Designing a nanobody against PilT

The target is a bacterial protein annotated as twitching motility protein PilT, possibly a single domain of it. The site combines helical residues, both nonpolar and charged, with the loops beside them, and the binder is a 124-residue nanobody. All structures and outcomes here are computed predictions, untested by experiment.

Target sequence: MRLLVDSHVLLWWLEGGPGLSPAAFEAMADGANELFLSAASVWELSIKQSVGKLRVDVDLRAHAGEQGFTELPVTGAHASVVRDLPFHHKDPFDRMLVAQARVEGLTLVTADPALRAYDVAILPATG

Starting nanobody: QVQLQESGGGLEQAGDSLRLSCAASGLDFGLYFMGWFRQAPGKEREFVAYISGSGGSTYYTNSVKGRFTISRDNAKNTVYLQMNSLKPEDTAVYYCARALFVFDDDSSWEYAYWGQGTQVTVSS

Modelled complex:
């Protein structure tokens, strides 16, 4: 599988995986699977750090790279797809992840049940 | 395997002081935020305080500001909660917790590892 994680799933994984469902943890731990971190998620986390809403003492991007994540850039093709997404979810970062998963054929790993309404492959991060 | 063990709870009178300790196992203790939470009988667990891995940043819920002090000793893998001017409303089970990151909204979902808790009882 080619797995695209959202920002919360990334943070849970980097902390050692507690809180992830057994299925999500096993899929992310399986060396046959590829792990992707979107630049959209890096941007989201950077904004939260800059406004004081997220505190973390490690370089999250570097730490994700050490854990085998491939960084996925945001392209104009990805951004264009967001225009045509139904309004099941309003968070612009999550909508970008949905667009990227559709364009790149990725499975989105998320705990947010609202994202299951989209026509993309979803691996639930919880429950 | 990360294990957290609180100690130092007990029965105190209002106005007294008490220091809680939390011993952590595992590697890289200084990378992690440590938090204290409490749960009174019949109530939800509530945030008390957190401290950054280096100790440079702390945050407190309003009801304990000025009375409680969180600190850490990274050489001993230990976090402390100094509780001064205790009130009956501080009666609760106190939990130590560990997180790689924290949000400013005092939520608990960021904390992946939790201790067993220590009882603090404050009589009037």
């Amino acid at each position: 599988m080619r797995l695209l994680v959202d920002s919360h799933v990334l943070l849970w994984w980097l902390e050692g995986g507690p809180g992830l469902s057994p299925a999500a943890f096993e899929a992310m731990a399986d060396g046959a699977n590829e792990l992707f971190l979107s630049a959209a998620s890096v941007w989201e986390l950077s904004i939260k750090q800059s406004v004081g809403k997220l505190r973390v003492d490690v370089d999250l991007r570097a730490h994700a790279g050490e854990q085998g994540f491939t960084e996925l850039p945001v392209t104009g093709a990805h951004a264009s797809v967001v225009r045509d997404l139904p309004f099941h979810h309003k968070d612009p970062f999550d909508r970008m992840l949905v667009a990227q998963a559709r364009v790149e054929g990725l499975t989105l790993v998320t705990a947010d049940p609202a994202l299951r309404a989209y026509d993309v492959a979803i691996l639930p991060a919880t429950g | 395997q990360v294990q957290l063990q609180e100690s130092g709870g007990g029965l105190e009178q209002a106005g007294d002081s008490l220091r809680l300790s939390c011993a952590a196992s595992g590697l890289d203790f200084g990378l992690y935020f440590m938090g204290w939470f409490r749960q009174a009988p019949g109530k939800e667990r509530e945030f008390v305080a957190y401290i950054s891995g280096s100790g440079g940043s702390t945050y407190y819920t309003n009801s304990v500001k000025g009375r409680f002090t969180i600190s850490r000793d990274n050489a001993k893998n230990t976090v402390y909660l100094q509780m001064n001017s205790l009130k009956p409303e501080d009666t609760a089970v106190y939990y130590c917790a560990r997180a790689l990151f924290v949000f400013d909204d005092d939520s608990s979902w960021e904390y992946a590892y939790w201790g067993q808790g220590t009882q603090v009882t404050v009589s009037s």

Numbering runs sequentially along each chain, with no antibody scheme. Substitutions are always in the binder, and each design is built from and compared with the working design, the best so far.

The starting nanobody has no reliable pose, so the contacts of D106 in CDR3 are unknown. What verdict would you give D106L for binding the target?

Result: Favourable; predicted binding goes up, and this becomes the working design. L106 makes no consistent target contact, so the benefit may be indirect, perhaps through the loop's shape or charge.

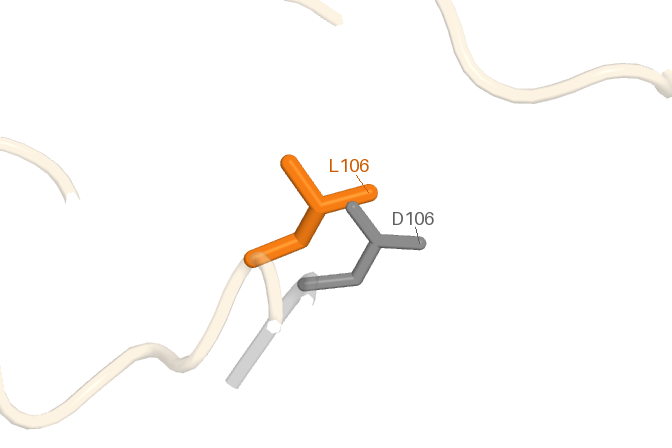
D106L, with no target residue close enough to draw; close-ups show old side chains in gray, new ones in orange and target residues in blue. Each close-up shows one of several predicted models, with close polar atoms joined by dashes; the text counts only contacts that most of the models share.

In CDR3, F103 rests on target L11 and L54, while D104 lies against target K53, their backbones hydrogen bonded. Does F103G + D104H improve complementarity at the interface?

Result: No, predicted binding worsens greatly, and no reliable pose emerges. Glycine removes a nonpolar ring and histidine removes a negative charge beside a lysine; either could be responsible.

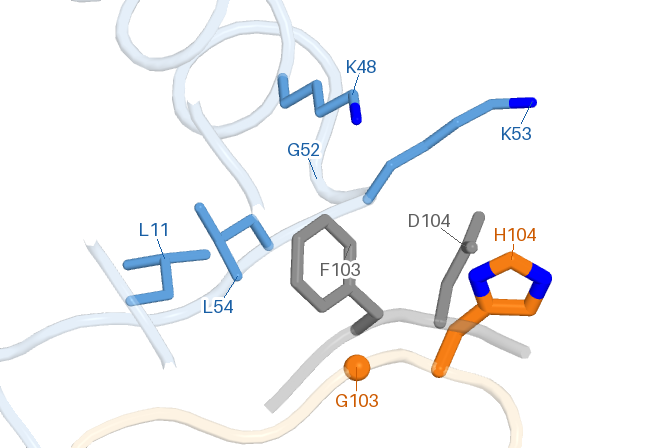
F103G + D104H near target L11, K48, K53 and L54.

What is the binding outcome of F103D alone, which replaces the ring on target L11 and L54?

Result: A large predicted reduction, again without a dependable pose. A carboxylate probably pays heavily to give up water beside leucines.

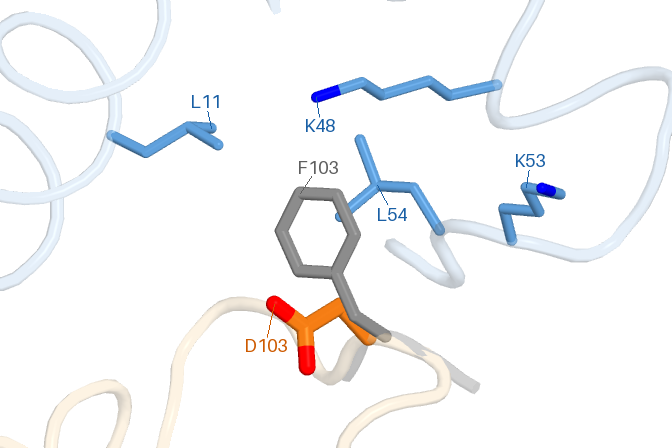
F103D near target L11, K48, K53 and L54.

Also in CDR3, F101 touches target L11, E15, L54 and V56, and Y113 touches target P18. Is F101Y + Y113R something I'd regret ordering?

Result: No, it greatly improves predicted binding, and both substitutions are carried forward. Y101 keeps target L11, L54 and V56, and R113 hydrogen bonds to the backbone of target G16. Binder F103 gains target H8, and binder Y111 gains target W12 and G19. Binder S57 loses its hydrogen bond to target R55, V102 its packing on that residue, and W109 its contact with target H8. The interface seems to resettle, and this design cannot divide the credit.

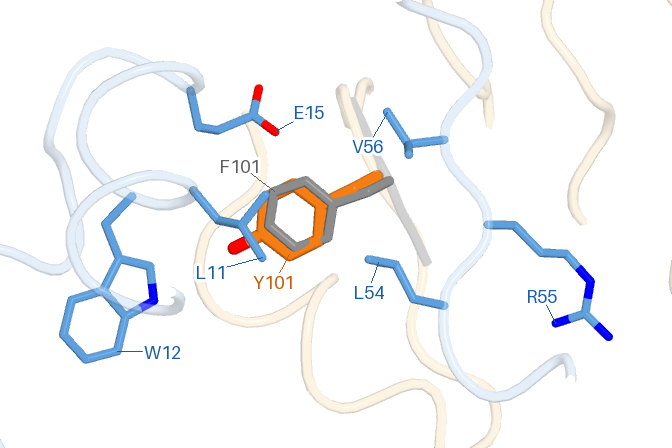
F101Y near target L11, W12, E15, L54 and V56.

In CDR2, Y50 hydrogen bonds to target R55 and G53 grazes target D57. In CDR3, L100 sits on target L14 and V58, its backbone hydrogen bonded to target E15. Tighter or looser binding after Y50E + G53F + L100R?

Result: Much looser in the prediction, with no trustworthy pose. Charge at a nonpolar contact, bulk in place of glycine and a lost tyrosine hydrogen bond are all plausible causes.

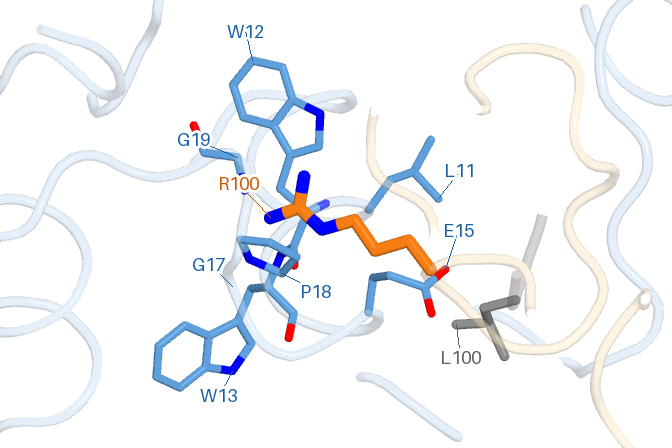
L100R laid onto the working design's pose, near target L11, W12, E15 and P18.

Binder Y101 lies on target L11, L54 and V56. What verdict would you give Y101W?

Result: Unfavourable; predicted binding falls sharply. W101 touches target L11, W12 and L54 and hydrogen bonds to the L11 backbone, but leaves V56. The larger ring may fit poorly despite its new bond.

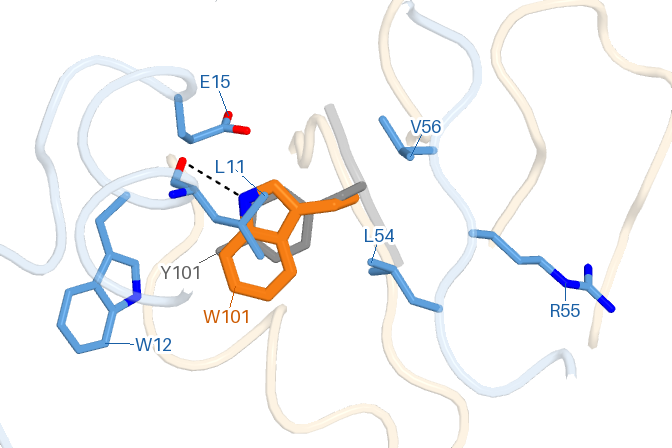
Y101W near target L11, W12, L54 and V56.

Does Y101F, removing the hydroxyl from the ring on target L11, L54 and V56, improve complementarity?

Result: No, predicted binding is far worse. F101 keeps those partners and adds target L14 and L60. Binder L100 and A112 now pack against target E15, and binder W109 against target H8. However, binder R98 loses its salt bridge to target E15, while binder F103 and Y111 leave target H8 and W12, respectively. This reversal isolates the value of tyrosine. Its hydroxyl shows no hydrogen bond to the target, so it may help by positioning the loop.

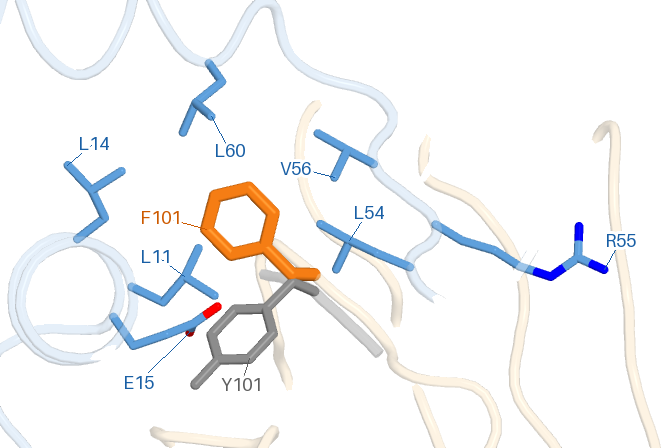
Y101F near target L11, L14, L54, V56 and L60.

Binder Y101 covers target L11, L54 and V56, and binder R113 bonds to the backbone of target G16. What is the binding outcome of Y101P + R113G?

Result: A large predicted reduction, leaving no reliable pose. Both side-chain interactions are removed, and proline and glycine may also change the shape of CDR3.

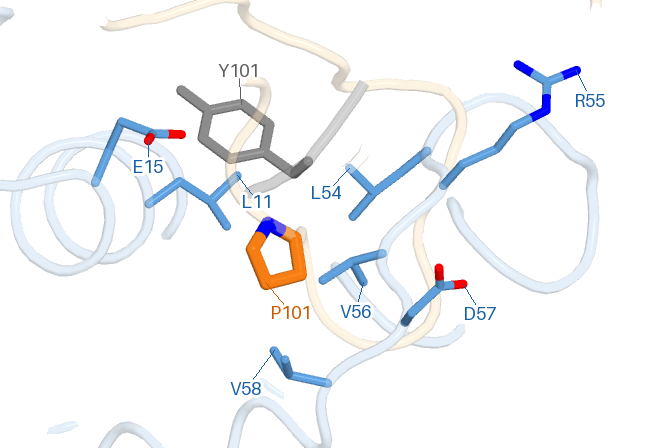
Y101P laid onto the working design's pose, near target L11, L54 and V56.

Binder D104 lies against target K53, backbone bonded to backbone. Is D104E something I'd regret ordering?

Result: Not really; predicted binding is about the same, and the working design keeps D104. E104 makes the same contacts, probably because the charge is preserved and a backbone bond depends little on side-chain length.

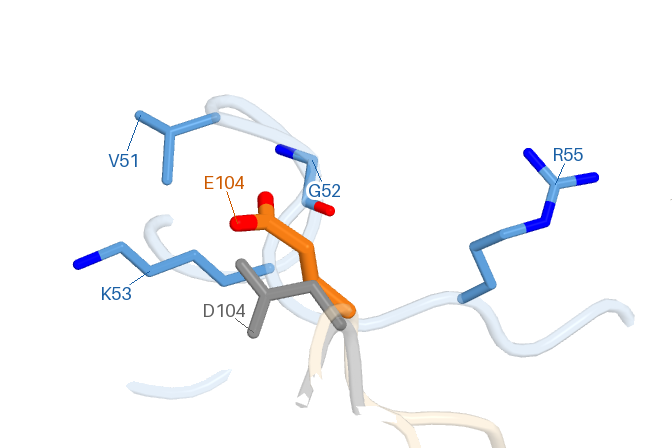
D104E near target G52, K53 and R55.

Y59 in CDR2 has no lasting target contact, Y101 rests on target L11, L54 and V56, and Y111 in CDR3 touches target W12 and G19. Tighter or looser after Y59G + Y101T + Y111R?

Result: Far looser, as modelled. G59 stays out of contact, and R111 keeps target W12 and bonds to the backbone of target G19. T101 keeps target L54 and V56 but misses L11, and binder F103 leaves target H8. The short threonine is a likely culprit, though it is not isolated.

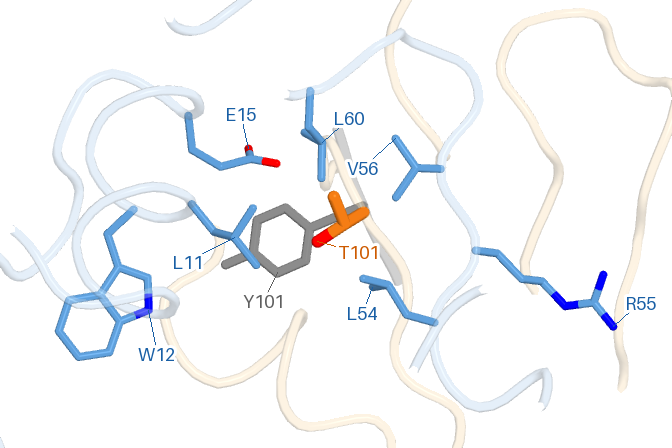
Y101T near target L11, L54 and V56.

Binder F103 now touches target H8 as well as L11 and L54. What verdict would you give F103D in this setting?

Result: Unfavourable; predicted binding drops steeply. D103 finds no stable partner, and binder L31 loses target V58. As before, a small charged group seems unable to replace the ring.

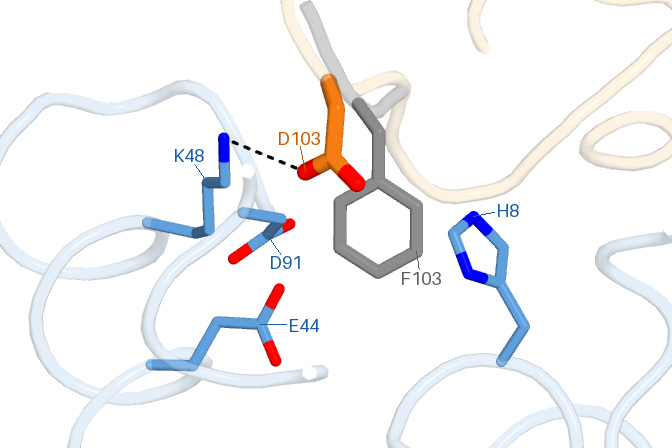
F103D with the old binder laid onto the new pose, near target H8, E44, K48 and D91.

In CDR1, L31 touches target V58, and F33 lies along target R55, V56 and D57. Does L31Y + F33D improve complementarity?

Result: No, predicted binding worsens greatly, and the pose becomes uncertain. Aspartate removes a broad ring and could repel target D57, although Y31 may contribute too.

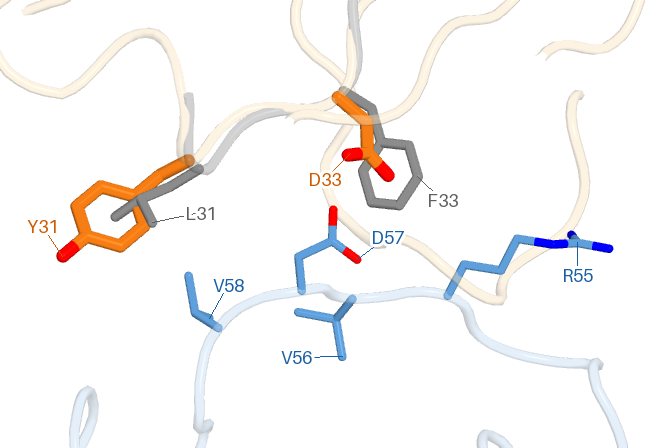
L31Y + F33D laid onto the working design's pose, near target R55, V56, D57 and V58.

Binder L31 meets target V58, binder F103 meets target H8, L11 and L54, and binder Y111 meets target W12 and G19. What is the binding outcome of L31R + F103W + Y111R?

Result: A predicted improvement, and all three enter the working design. R31 keeps target V58, W103 adds target K48 to the old ring's partners, and R111 stays on target W12 while bonding to the backbone of target P18. Binder Y101 leaves target V56. The broader tryptophan and the arginine's hydrogen bond could both help, but neither is tested alone.

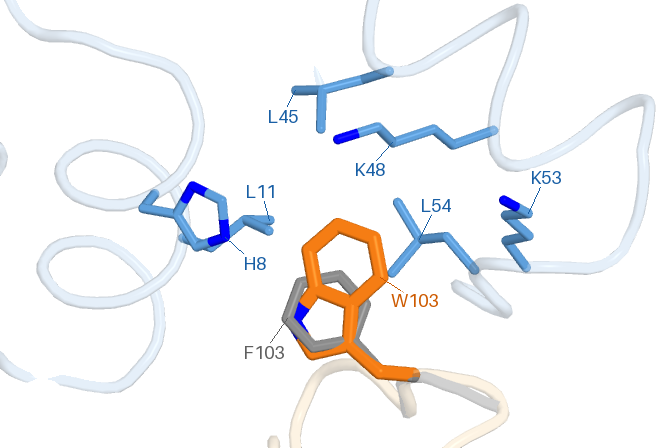
F103W near target H8, L11, K48 and L54.

Binder R31 touches target V58, binder F33 spans target R55 to D57, and the backbone of binder G53 hydrogen bonds to target D57. Is R31K + F33Y + G53I something I'd regret ordering?

Result: Probably; predicted binding gets worse. K31 and Y33 keep their predecessors' contacts, and Y33 adds a hydrogen bond to target D57. I53 presses against that aspartate without the backbone bond. Binder L100 and Y101 gain packing on target E15, and Y101 regains target V56. Losing the glycine may outweigh these additions, but the contacts do not settle it.

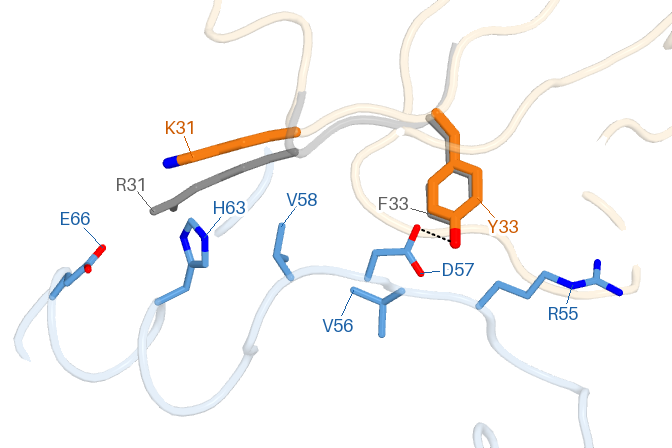
R31K + F33Y near target R55, V56, D57 and V58.

Binder Y101 sits on target L11 and L54, while binder R111 touches target W12 and bonds to the backbone of target P18. Tighter or looser after Y101F + R111Q?

Result: Much looser by prediction. F101 keeps both leucines, and binder R31 gains a hydrogen bond to target H63. Q111 touches target P18 and G19 but loses W12 and the backbone bond. Y101F was costly on its own earlier, so glutamine's share is unclear.

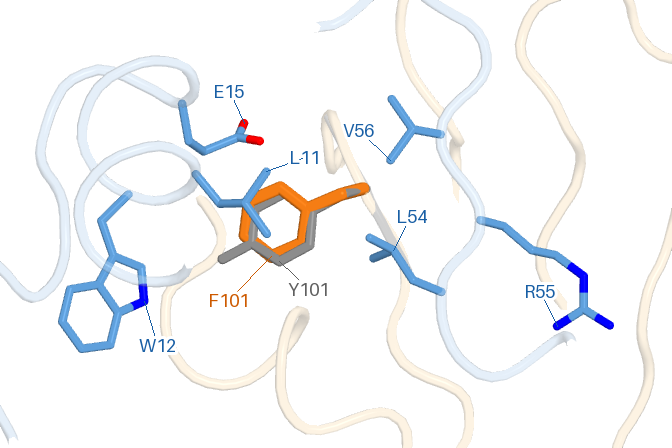
Y101F near target L11, W12, E15 and L54.

S52 in CDR2 only brushes target D57, and binder Y101 rests on target L11 and L54. What verdict would you give S52T + Y101L?

Result: Unfavourable; predicted binding goes far down. T52 and L101 keep the same partners, binder R31 bonds to target H63, and binder L100 packs against target E15, but binder W103 loses target H8. This fits the idea that tyrosine helps position its neighbours, though S52T cannot be excluded.

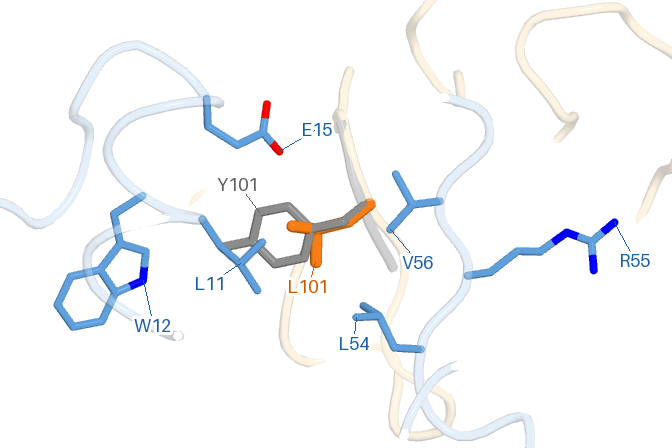
Y101L near target L11, W12, E15 and L54.

The best design overall carries L31R + F101Y + F103W + D106L + Y111R + Y113R. It has a confidently modelled interface and far better predicted binding than the start.

Final nanobody: QVQLQESGGGLEQAGDSLRLSCAASGLDFGRYFMGWFRQAPGKEREFVAYISGSGGSTYYTNSVKGRFTISRDNAKNTVYLQMNSLKPEDTAVYYCARALYVWDDLSSWERARWGQGTQVTVSS

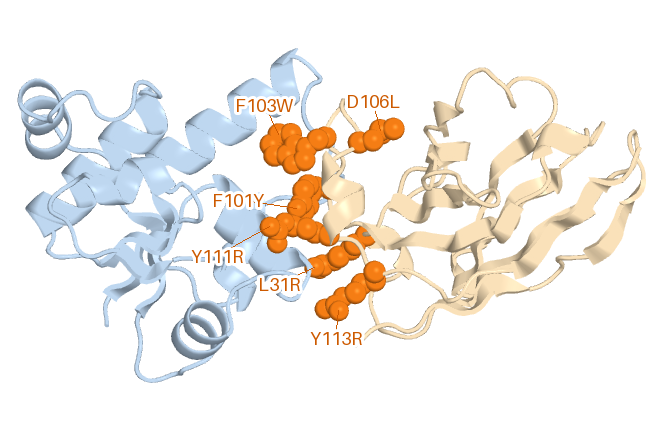
The final complex, with the target pale blue, the binder pale orange and side chains that differ from the start as orange spheres.

The predictions favour a binder whose CDR3 covers target L11 and L54 with aromatic rings. Position 101 calls specifically for tyrosine, since phenylalanine and tryptophan each fare far worse there. Position 103 suits phenylalanine or tryptophan, reaching toward target H8. Beside them, binder L100 covers target L14 and V58, and the backbones of binder V102 and D104 pair with target R55 and K53, respectively. Either acidic side chain serves at 104.

Around this core, the favoured design pairs binder R98 with target E15 and sets binder R111 against target W12 and the P18 backbone. Binder R31 and F33 cover target R55 to V58, while binder Y50 and the backbone of G53 hydrogen bond to target R55 and D57, respectively. These positions are less certain, since none is varied alone.

The predictions argue against aspartate at 103, any tested replacement for tyrosine at 101 and, more tentatively, an acid at 33 or bulk at 53. Extra contacts alone are a poor guide, because several designs gain them and still lose predicted binding.